The target is an RNA polymerase sigma-70 region 2 domain-containing protein from bacteria.

Target sequence: MKDKLNILVEKANLGDRKALELVIIEIKDLVFNLSLKMLLFPEDAKDATQEILIKVITHLSTFNNKSQFKSWVYSVATNYLLTQKGKRSKEFAMPFEDYADLIDLGQSNEVRYSKNEGELSLLEEEVKVSCTQGLLLCLNDLDRIVYILTDILEFNGVEGAKILKITAENYRQILSRSRKKIRSFLNNKCGLANPKNPCRCTRKIDFLIDQKIVNPKKLRFAKFSNRSIDLVHQISDLENSIAIYRSTPSFPAPQAILKEIKKTLNID

Starting nanobody, numbered sequentially along the chain: EVKLVESGGGLVQPGGSLRLSCAASGSIFRLSQMGWYRQTPGKQRDLVADIYLFGVTNYGDSVKGRFTISRDNTKNTVYLQMNSLKPEDTAVYYCYGRRGYDNEYWGQGTQVTVSS

Modelled complex:
Amino acid sequence: MKDKLNILVEKANLGDRKALELVIIEIKDLVFNLSLKMLLFPEDAKDATQEILIKVITHLSTFNNKSQFKSWVYSVATNYLLTQKGKRSKEFAMPFEDYADLIDLGQSNEVRYSKNEGELSLLEEEVKVSCTQGLLLCLNDLDRIVYILTDILEFNGVEGAKILKITAENYRQILSRSRKKIRSFLNNKCGLANPKNPCRCTRKIDFLIDQKIVNPKKLRFAKFSNRSIDLVHQISDLENSIAIYRSTPSFPAPQAILKEIKKTLNID
Amino acid sequence: EVKLVESGGGLVQPGGSLRLSCAASGSIFRLSQMGWYRQTPGKQRDLVADIYLFGVTNYGDSVKGRFTISRDNTKNTVYLQMNSLKPEDTAVYYCYGRRGYDNEYWGQGTQVTVSS
Repeated sequence: MKDKLNILVEKANLGDRKALELVIIEIKDLVFNLSLKMLLFPEDAKDATQEILIKVITHLSTFNNKSQFKSWVYSVATNYLLTQKGKRSKEFAMPFEDYADLIDLGQSNEVRYSKNEGELSLLEEEVKVSCTQGLLLCLNDLDRIVYILTDILEFNGVEGAKILKITAENYRQILSRSRKKIRSFLNNKCGLANPKNPCRCTRKIDFLIDQKIVNPKKLRFAKFSNRSIDLVHQISDLENSIAIYRSTPSFPAPQAILKEIKKTLNID
Repeated sequence: EVKLVESGGGLVQPGGSLRLSCAASGSIFRLSQMGWYRQTPGKQRDLVADIYLFGVTNYGDSVKGRFTISRDNTKNTVYLQMNSLKPEDTAVYYCYGRRGYDNEYWGQGTQVTVSS
């Protein structure tokens, strides 16, 4: 029995414009979610998503139908993301030591910005996602994407190695060192991972707003998922770095991206 | 321990341009909000422009559209490009930096004079 998505890809390769549009709709969110988790900043992720989708479309006929189409899309996406440098993500990237100093800045016991519990829950989620995803930029690109594929997106080592076109042994080695660096940092600095640490996401709200890292009127992450509010409260008791990252929502692509892709490729 | 050194001030005709530079030494420039204030004799310092860790900028109303702040983290330097200068822009321009809540740093100031 053929997969519905593989049928759409076959029709698109024969020139069916409606089928091609449906293929883009099926993959745009997974491409954007991967790009945002890799690059942190929505504008960089949007740019990467557009370029990746164009590559998928222009090379669609090279997909051999013997593998899962979405796995092939992840391969195209990861190859692009390993070579692409986002403007804002490049500026943000820093050594783990410097990021540790950033975490130590600006702790406060009382949130002055707002006393509204609903607004505070959204801001707490925004801080959590900003901080924990920002930590991934301390990893080099290969270590970062292996960590994202495995511990965040839940690919197993065989699947992840195929996506990256590297050996399963090499993948395991990269994953092991990436895990060590992230877990060590979180255990030493993050109150979600280790309650003995003084850092709490609520204690960072005022500072991150003051430093324009969080815009309370234009949230980058919390605006994408109602689920995020509930997970923030549940996560406060967790000590496991994997659970922290897996609580992060999936991020859908901006509404306009389909229209922009069709315009760029002249396929109305 | 942190030292901010301004340069690029001077005398310029109305309508002219200047570029101010502020080099930071000693501390972590990357983790500092940076900016420029100016002061005329007998008045308090006024915000000209500031720039945050990740490139967000803010400008005083009187300089919007004429001045541009930028930073180069590899050179530990913040810049102020001043175009379409007016006599009212005559002031001592001070570089400042802020790291966290409690660590503010100020330069010694550089004179900008706009006169025909």

Every structure and binding effect here is a model prediction, and experiments might show something different.

## Mutant 1

We begin in the binder's CDR3 with p.Tyr101Phe. The tyrosine rests on target Gly106 and Phe207 and hydrogen-bonds to the latter's backbone.

Its predicted effect on binding: probable improvement, so this becomes our template. Phenylalanine loses the hydrogen bond but keeps both neighbours and adds target Asp206. Perhaps the hydroxyl does not repay the cost of shedding its water.

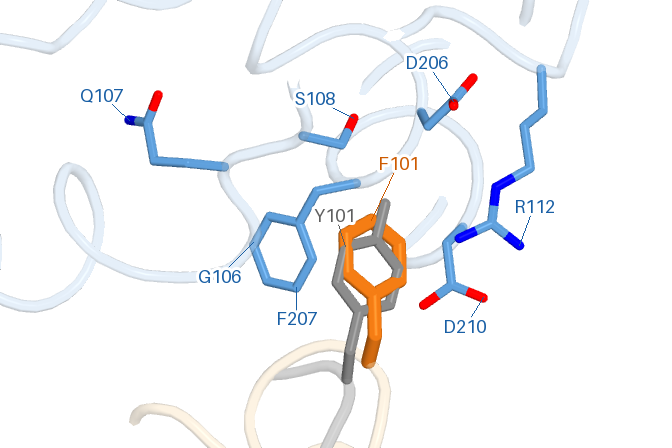
p.Tyr101Phe near target Gly106, Asp206 and Phe207, with the old side chain gray, the new one orange and target residues blue. Only one of the repeated predictions is pictured each time, with dashes for its possible hydrogen bonds; the description keeps to bonds found in a majority of the models.

## Mutant 2

Now take p.Gln33Ile + p.Leu53Pro + p.Arg99Tyr, one replacement in each CDR. Gln33 hydrogen-bonds to target Gln211, Leu53 leans on that same residue, and Arg99 lies against target Leu105.

Next to the template, this mutant is predicted to bind better, and we keep all three replacements. Ile33 packs against Gln211, Pro53 only grazes the target, and Tyr99 stays on Leu105. An aromatic ring plausibly suits that leucine better than a charge, though we cannot divide the credit.

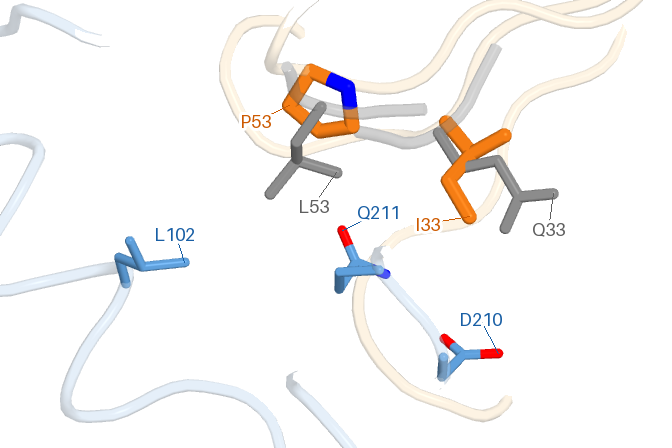
p.Leu53Pro + p.Gln33Ile with target Leu102, Asp210 and Gln211.

## Mutant 3

Consider p.Arg30Lys + p.Phe54Leu + p.Asn103Leu. In CDR1, Arg30 hydrogen-bonds to the backbone of target Glu91. In CDR2, Phe54 sits among target Phe92, Met94, Leu102 and Ile213. Asn103, in CDR3, has no steady partner.

We compute essentially unaltered binding, and the template stays. The pose shifts: Lys30 adds packing on Phe92 and Met94, Leu54 trades Met94 and Leu102 for target Arg88, and Leu103 brushes target Leu105. Gains and losses may cancel.

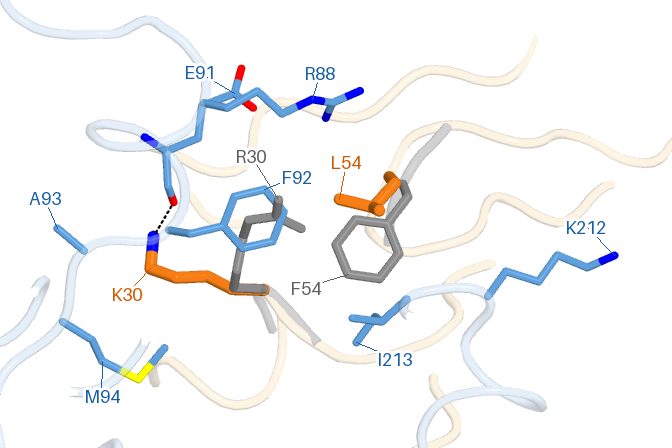
p.Phe54Leu + p.Arg30Lys near target Arg88, Phe92 and Met94, with the old binder laid onto the new pose.

## Mutant 4

Here is p.Arg30Lys + p.Phe54Leu alone, again replacing the arginine at target Glu91 and the ring beside target Phe92.

The prediction: probable impairment, and a large one, so we keep neither. Lys30 bonds to the backbone of target Ala93 instead, and Leu54 touches target Phe41, Phe92 and Ile213. Leucine may fill this hydrophobic patch less well. Evidently p.Asn103Leu compensates in mutant 3, though its faint contact does not explain how.

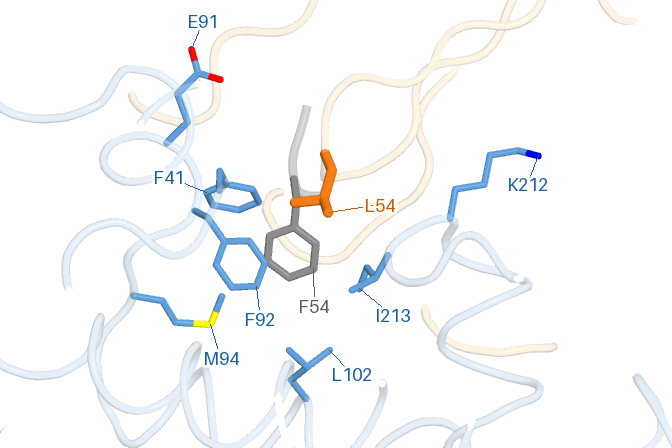
p.Phe54Leu among target Phe41, Phe92 and Ile213.

## Mutant 5

In p.Val56Gly + p.Tyr99Phe + p.Gly100Leu, the outgoing CDR2 valine packs against target Lys212. In CDR3, Tyr99 covers target Leu105, while Gly100 skims it along with target Phe207, Asp210 and Gln211.

Compared with the template, predicted binding is far worse, and we set this mutant aside. No reliable pose emerges, so we can only guess that leucine crowds the space around Gly100.

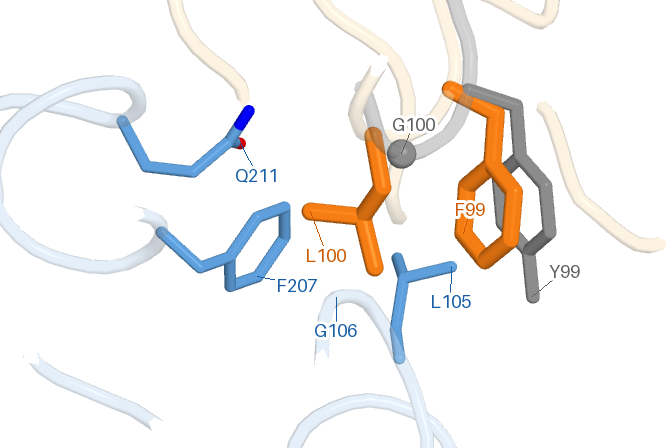
p.Gly100Leu + p.Tyr99Phe laid onto the earlier pose, near target Leu105, Phe207 and Gln211.

## Mutant 6

Next comes p.Leu31Trp + p.Phe54Asn + p.Phe101Ile. Leu31, in CDR1, touches target Asp101 and Leu102. Phe54 occupies the hydrophobic patch, and Phe101 lies over target Gly106 and Phe207.

Computed binding is much weaker, and the template stands. The model cannot place this binder confidently. Tryptophan may be too bulky or asparagine too polar, but neither is tested alone.

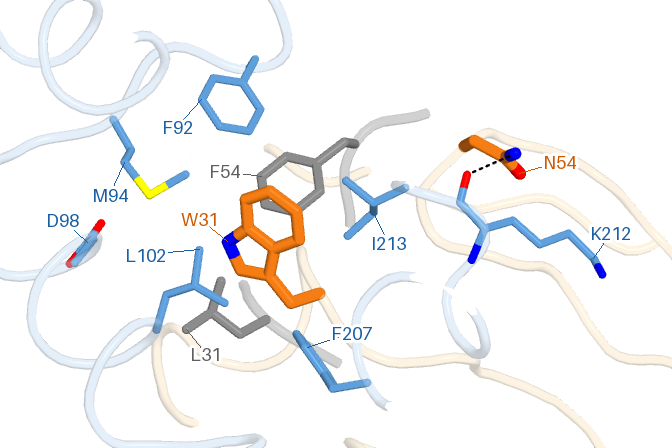
p.Leu31Trp + p.Phe54Asn with target Phe92, Leu102 and Ile213.

## Mutant 7

We turn to p.Tyr52Glu + p.Gly55Lys + p.Arg98Lys. In CDR2, Tyr52 packs against target Gln211 and Lys212, and Gly55 grazes target Glu91. Arg98, in CDR3, forms a salt bridge with target Asp210.

The predicted effect: probably a wash, so nothing carries forward. In a shifted pose, Lys55 pairs with Glu91, Lys98 preserves the Asp210 bridge, and Glu52 retains only Lys212. The new charge pair may offset the lost ring.

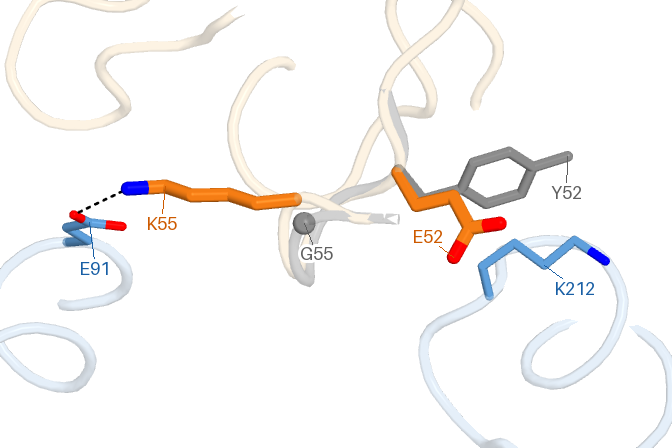
p.Tyr52Glu + p.Gly55Lys beside target Glu91 and Lys212, with the old binder laid onto the new pose.

## Mutant 8

Now look at p.Arg30Lys + p.Phe101Arg. Arg30 holds the backbone of target Glu91, and Phe101 touches target Gly106, Asp206, Phe207 and Asp210.

This mutant is expected to bind better than the template, and takes its place. Arg101 has no steady contact, but the pose shifts. Lys30 keeps its hydrogen bond and packs against target Phe92 and Met94, while binder Ser27 engages target Met94 and Asp98. That CDR1 grip might help, although similar contacts bring no net gain in mutants 3 and 7.

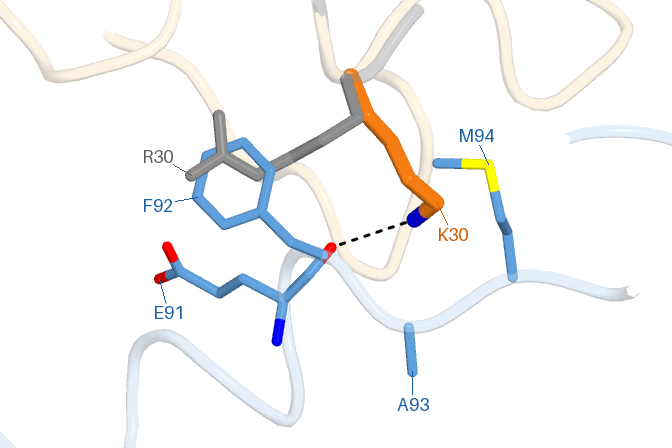
p.Arg30Lys near target Glu91, Phe92 and Met94, with the old binder laid onto the new pose.

## Mutant 9

Take p.Ser27Lys + p.Ser32Phe + p.Gly55Ser. In CDR1, Ser27 packs against target Met94 and hydrogen-bonds to target Asp98, while Ser32 brushes target Gln211. Gly55 has no steady partner.

We compute weaker binding and keep the template. Lys27 leaves its old neighbours for a salt bridge with target Asp101, Phe32 makes only glancing contact, and Ser55 remains idle. An exposed salt bridge may be poor compensation for serine's close fit.

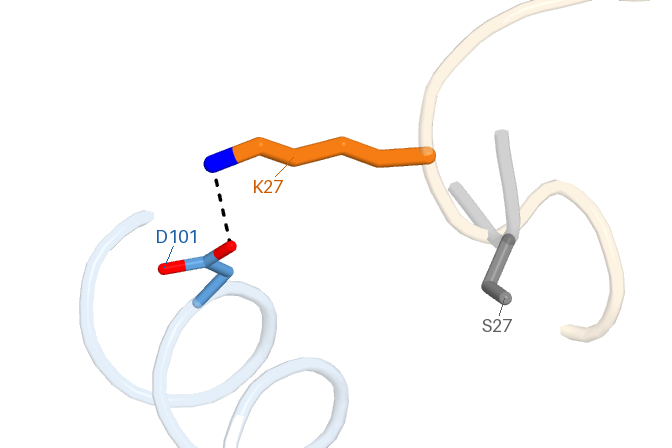
p.Ser27Lys and target Asp101, with the old binder laid onto the new pose.

## Mutant 10

Our next pair is p.Ile28Leu + p.Phe54Arg. Ile28, in CDR1, rests on target Leu102. Phe54 now nestles among target Phe41, Phe92 and Ile213, with its backbone bonded to target Arg88.

The prediction: probable severe impairment, so we drop both. There is no trustworthy pose to inspect. A positive charge in a greasy patch, near target Arg88, seems the likelier cause.

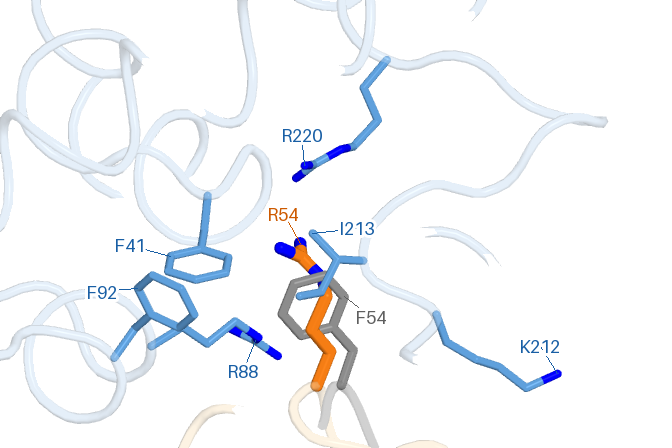
p.Phe54Arg with target Phe41, Arg88, Phe92 and Ile213.

## Mutant 11

With p.Pro53Tyr we change just the CDR2 proline that packs against target Ile213.

Against the template, modelled binding is far worse, and proline stays. Tyrosine reaches target Phe92 and Met94, but the pose shifts, binder Ser27 loses its hold, and binder Arg101 approaches the like-charged target Arg112. The larger ring probably pushes the binder out of register.

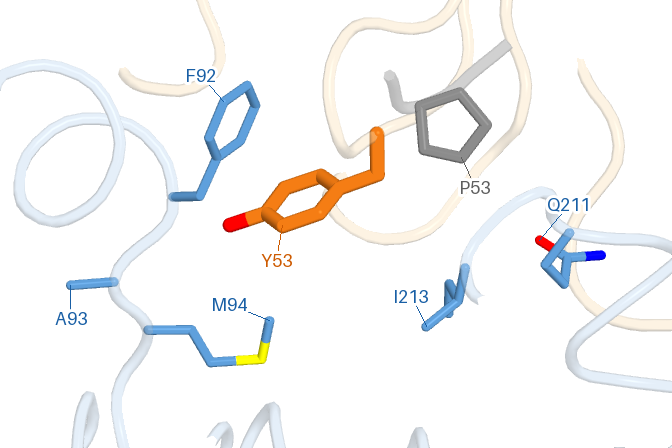
p.Pro53Tyr near target Phe92, Met94 and Ile213.

## Mutant 12

Consider p.Phe54Met + p.Tyr99Arg + p.Gly100Asn. Phe54 fills its patch beside target Phe92. Tyr99 now spans target Leu102, Leu105, Gly106 and Phe207, hydrogen-bonding to Leu102's backbone. The backbone of Gly100 bonds to target Gln211.

Computed binding is far weaker, leaving the template unchanged. Met54 keeps the hydrophobic neighbours but loses the bond to target Arg88. Arg99 packs only on Leu105 and takes over the Gln211 bond, while Asn100 meets Phe207. Losing tyrosine's broad coverage plausibly contributes.

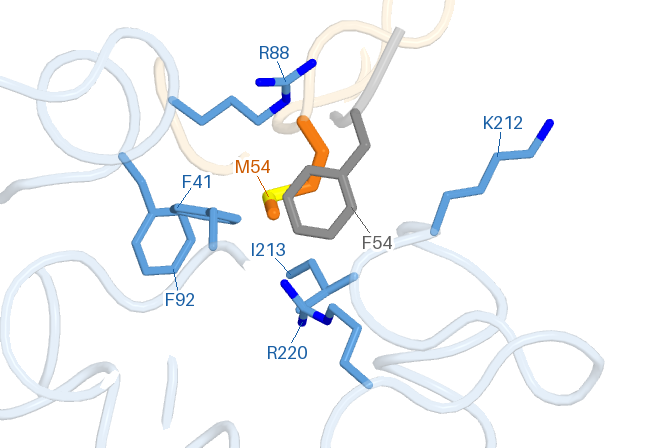
p.Phe54Met among target Phe41, Arg88, Phe92 and Ile213.

## Mutant 13

We return to CDR1 for p.Ile28Phe + p.Leu31His. Both outgoing residues touch target Leu102. Leu31 also meets target Phe92 and Ile213, and its backbone bonds to target Gln211.

The predicted effect: probable major impairment, and neither is retained. The binder finds no convincing pose. Rings, especially a polar one, may fit poorly where branched aliphatic chains sit.

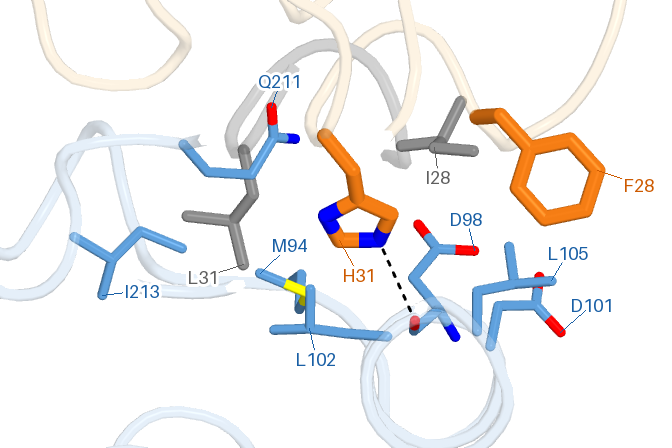
p.Leu31His + p.Ile28Phe around target Leu102, Gln211 and Ile213.

## Mutant 14

Here we have p.Tyr52Phe + p.Phe54Leu + p.Gly100Val. Tyr52 lies against target Gln211 and Lys212, Phe54 reaches target Phe41, and Gly100 bonds to Gln211.

This mutant is predicted to bind much worse than the template, which we keep. Phe52 preserves its contacts, but Leu54 loses Phe41, and Val100 exchanges the hydrogen bond for packing on target Phe207. The latter two replacements are the more plausible causes.

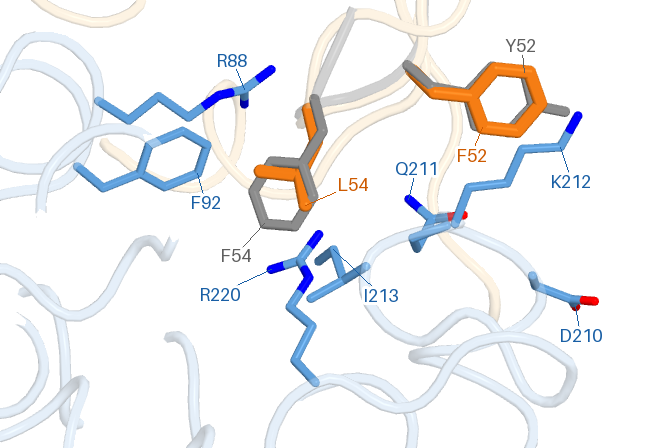
p.Phe54Leu + p.Tyr52Phe with target Phe92, Gln211, Lys212 and Ile213.

## Mutant 15

In p.Phe54His + p.Tyr99Ile, two rings are replaced, one beside target Phe92 and Ile213, the other across target Leu102, Leu105 and Phe207.

We compute much weaker binding, so both rings stay. His54 leaves the hydrophobic patch to bond with the backbones of target Gln211 and Lys212. Ile99 holds only Leu105 and Phe207. The new hydrogen bonds apparently cannot make up for the lost packing.

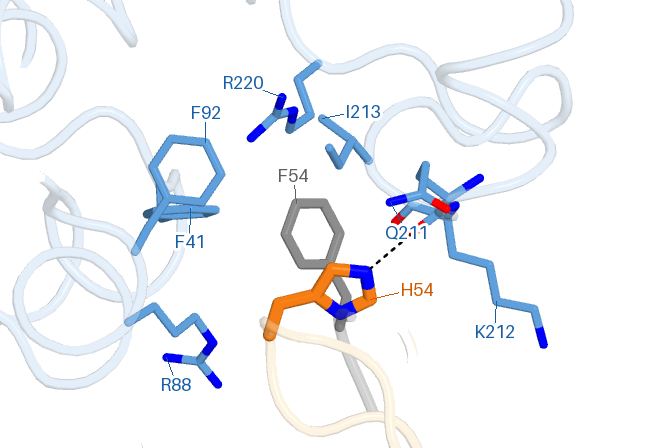
p.Phe54His near target Phe92, Gln211, Lys212 and Ile213.

## Mutant 16

Now take p.Lys30Gly + p.Arg98Gly. Lys30 grips target Glu91, Phe92 and Met94, while Arg98 pairs with target Asp210 and bonds through its backbone to target Gln211.

The prediction: probable large impairment, and the template holds. The glycines merely graze Phe92 and Gln211, and binder Ser27 and Tyr99 lose hydrogen bonds too. Removing these side chains likely costs anchors and loosens both loops.

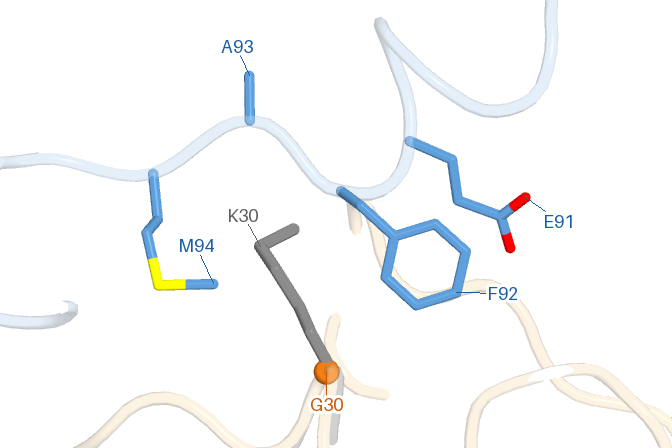
p.Lys30Gly with target Glu91, Phe92 and Met94.

## What the predictions favor

The best design is mutant 8, with a confidently modelled interface and far better predicted binding than the start. It carries p.Arg30Lys + p.Gln33Ile + p.Leu53Pro + p.Arg99Tyr + p.Phe101Arg.

Its sequence: EVKLVESGGGLVQPGGSLRLSCAASGSIFKLSIMGWYRQTPGKQRDLVADIYPFGVTNYGDSVKGRFTISRDNTKNTVYLQMNSLKPEDTAVYYCYGRYGRDNEYWGQGTQVTVSS

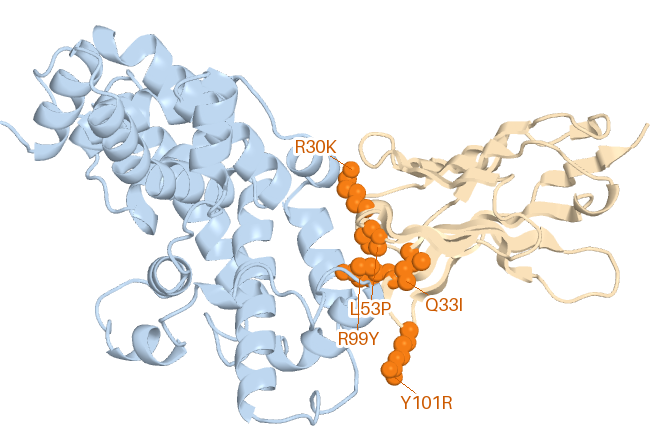
The whole final complex, with the target pale blue, the binder pale orange and side chains that differ from the start as orange spheres.

The predictions favor hydrophobic cover for target Phe41, Phe92, Leu102 and Ile213, supplied by binder Ile28, Leu31, Phe54 and a compact Pro53. They also favor a broad aromatic, Tyr99, across target Leu105 and Phe207. Binder Ile33, Tyr52 and Val56 line target Gln211 and Lys212.

The polar anchors are a small hydrogen-bonding Ser27 at target Asp98, Lys30 along target Glu91 to Met94, and a positive side chain at binder position 98 for target Asp210. Binder position 101 needs no steady contact.

Most replacements come in groups, so the cautions are tentative. The predictions argue against bulk at binder position 53, any side chain at 100, rings at 31, glycine at both 30 and 98, and smaller or more polar substitutes for Phe54.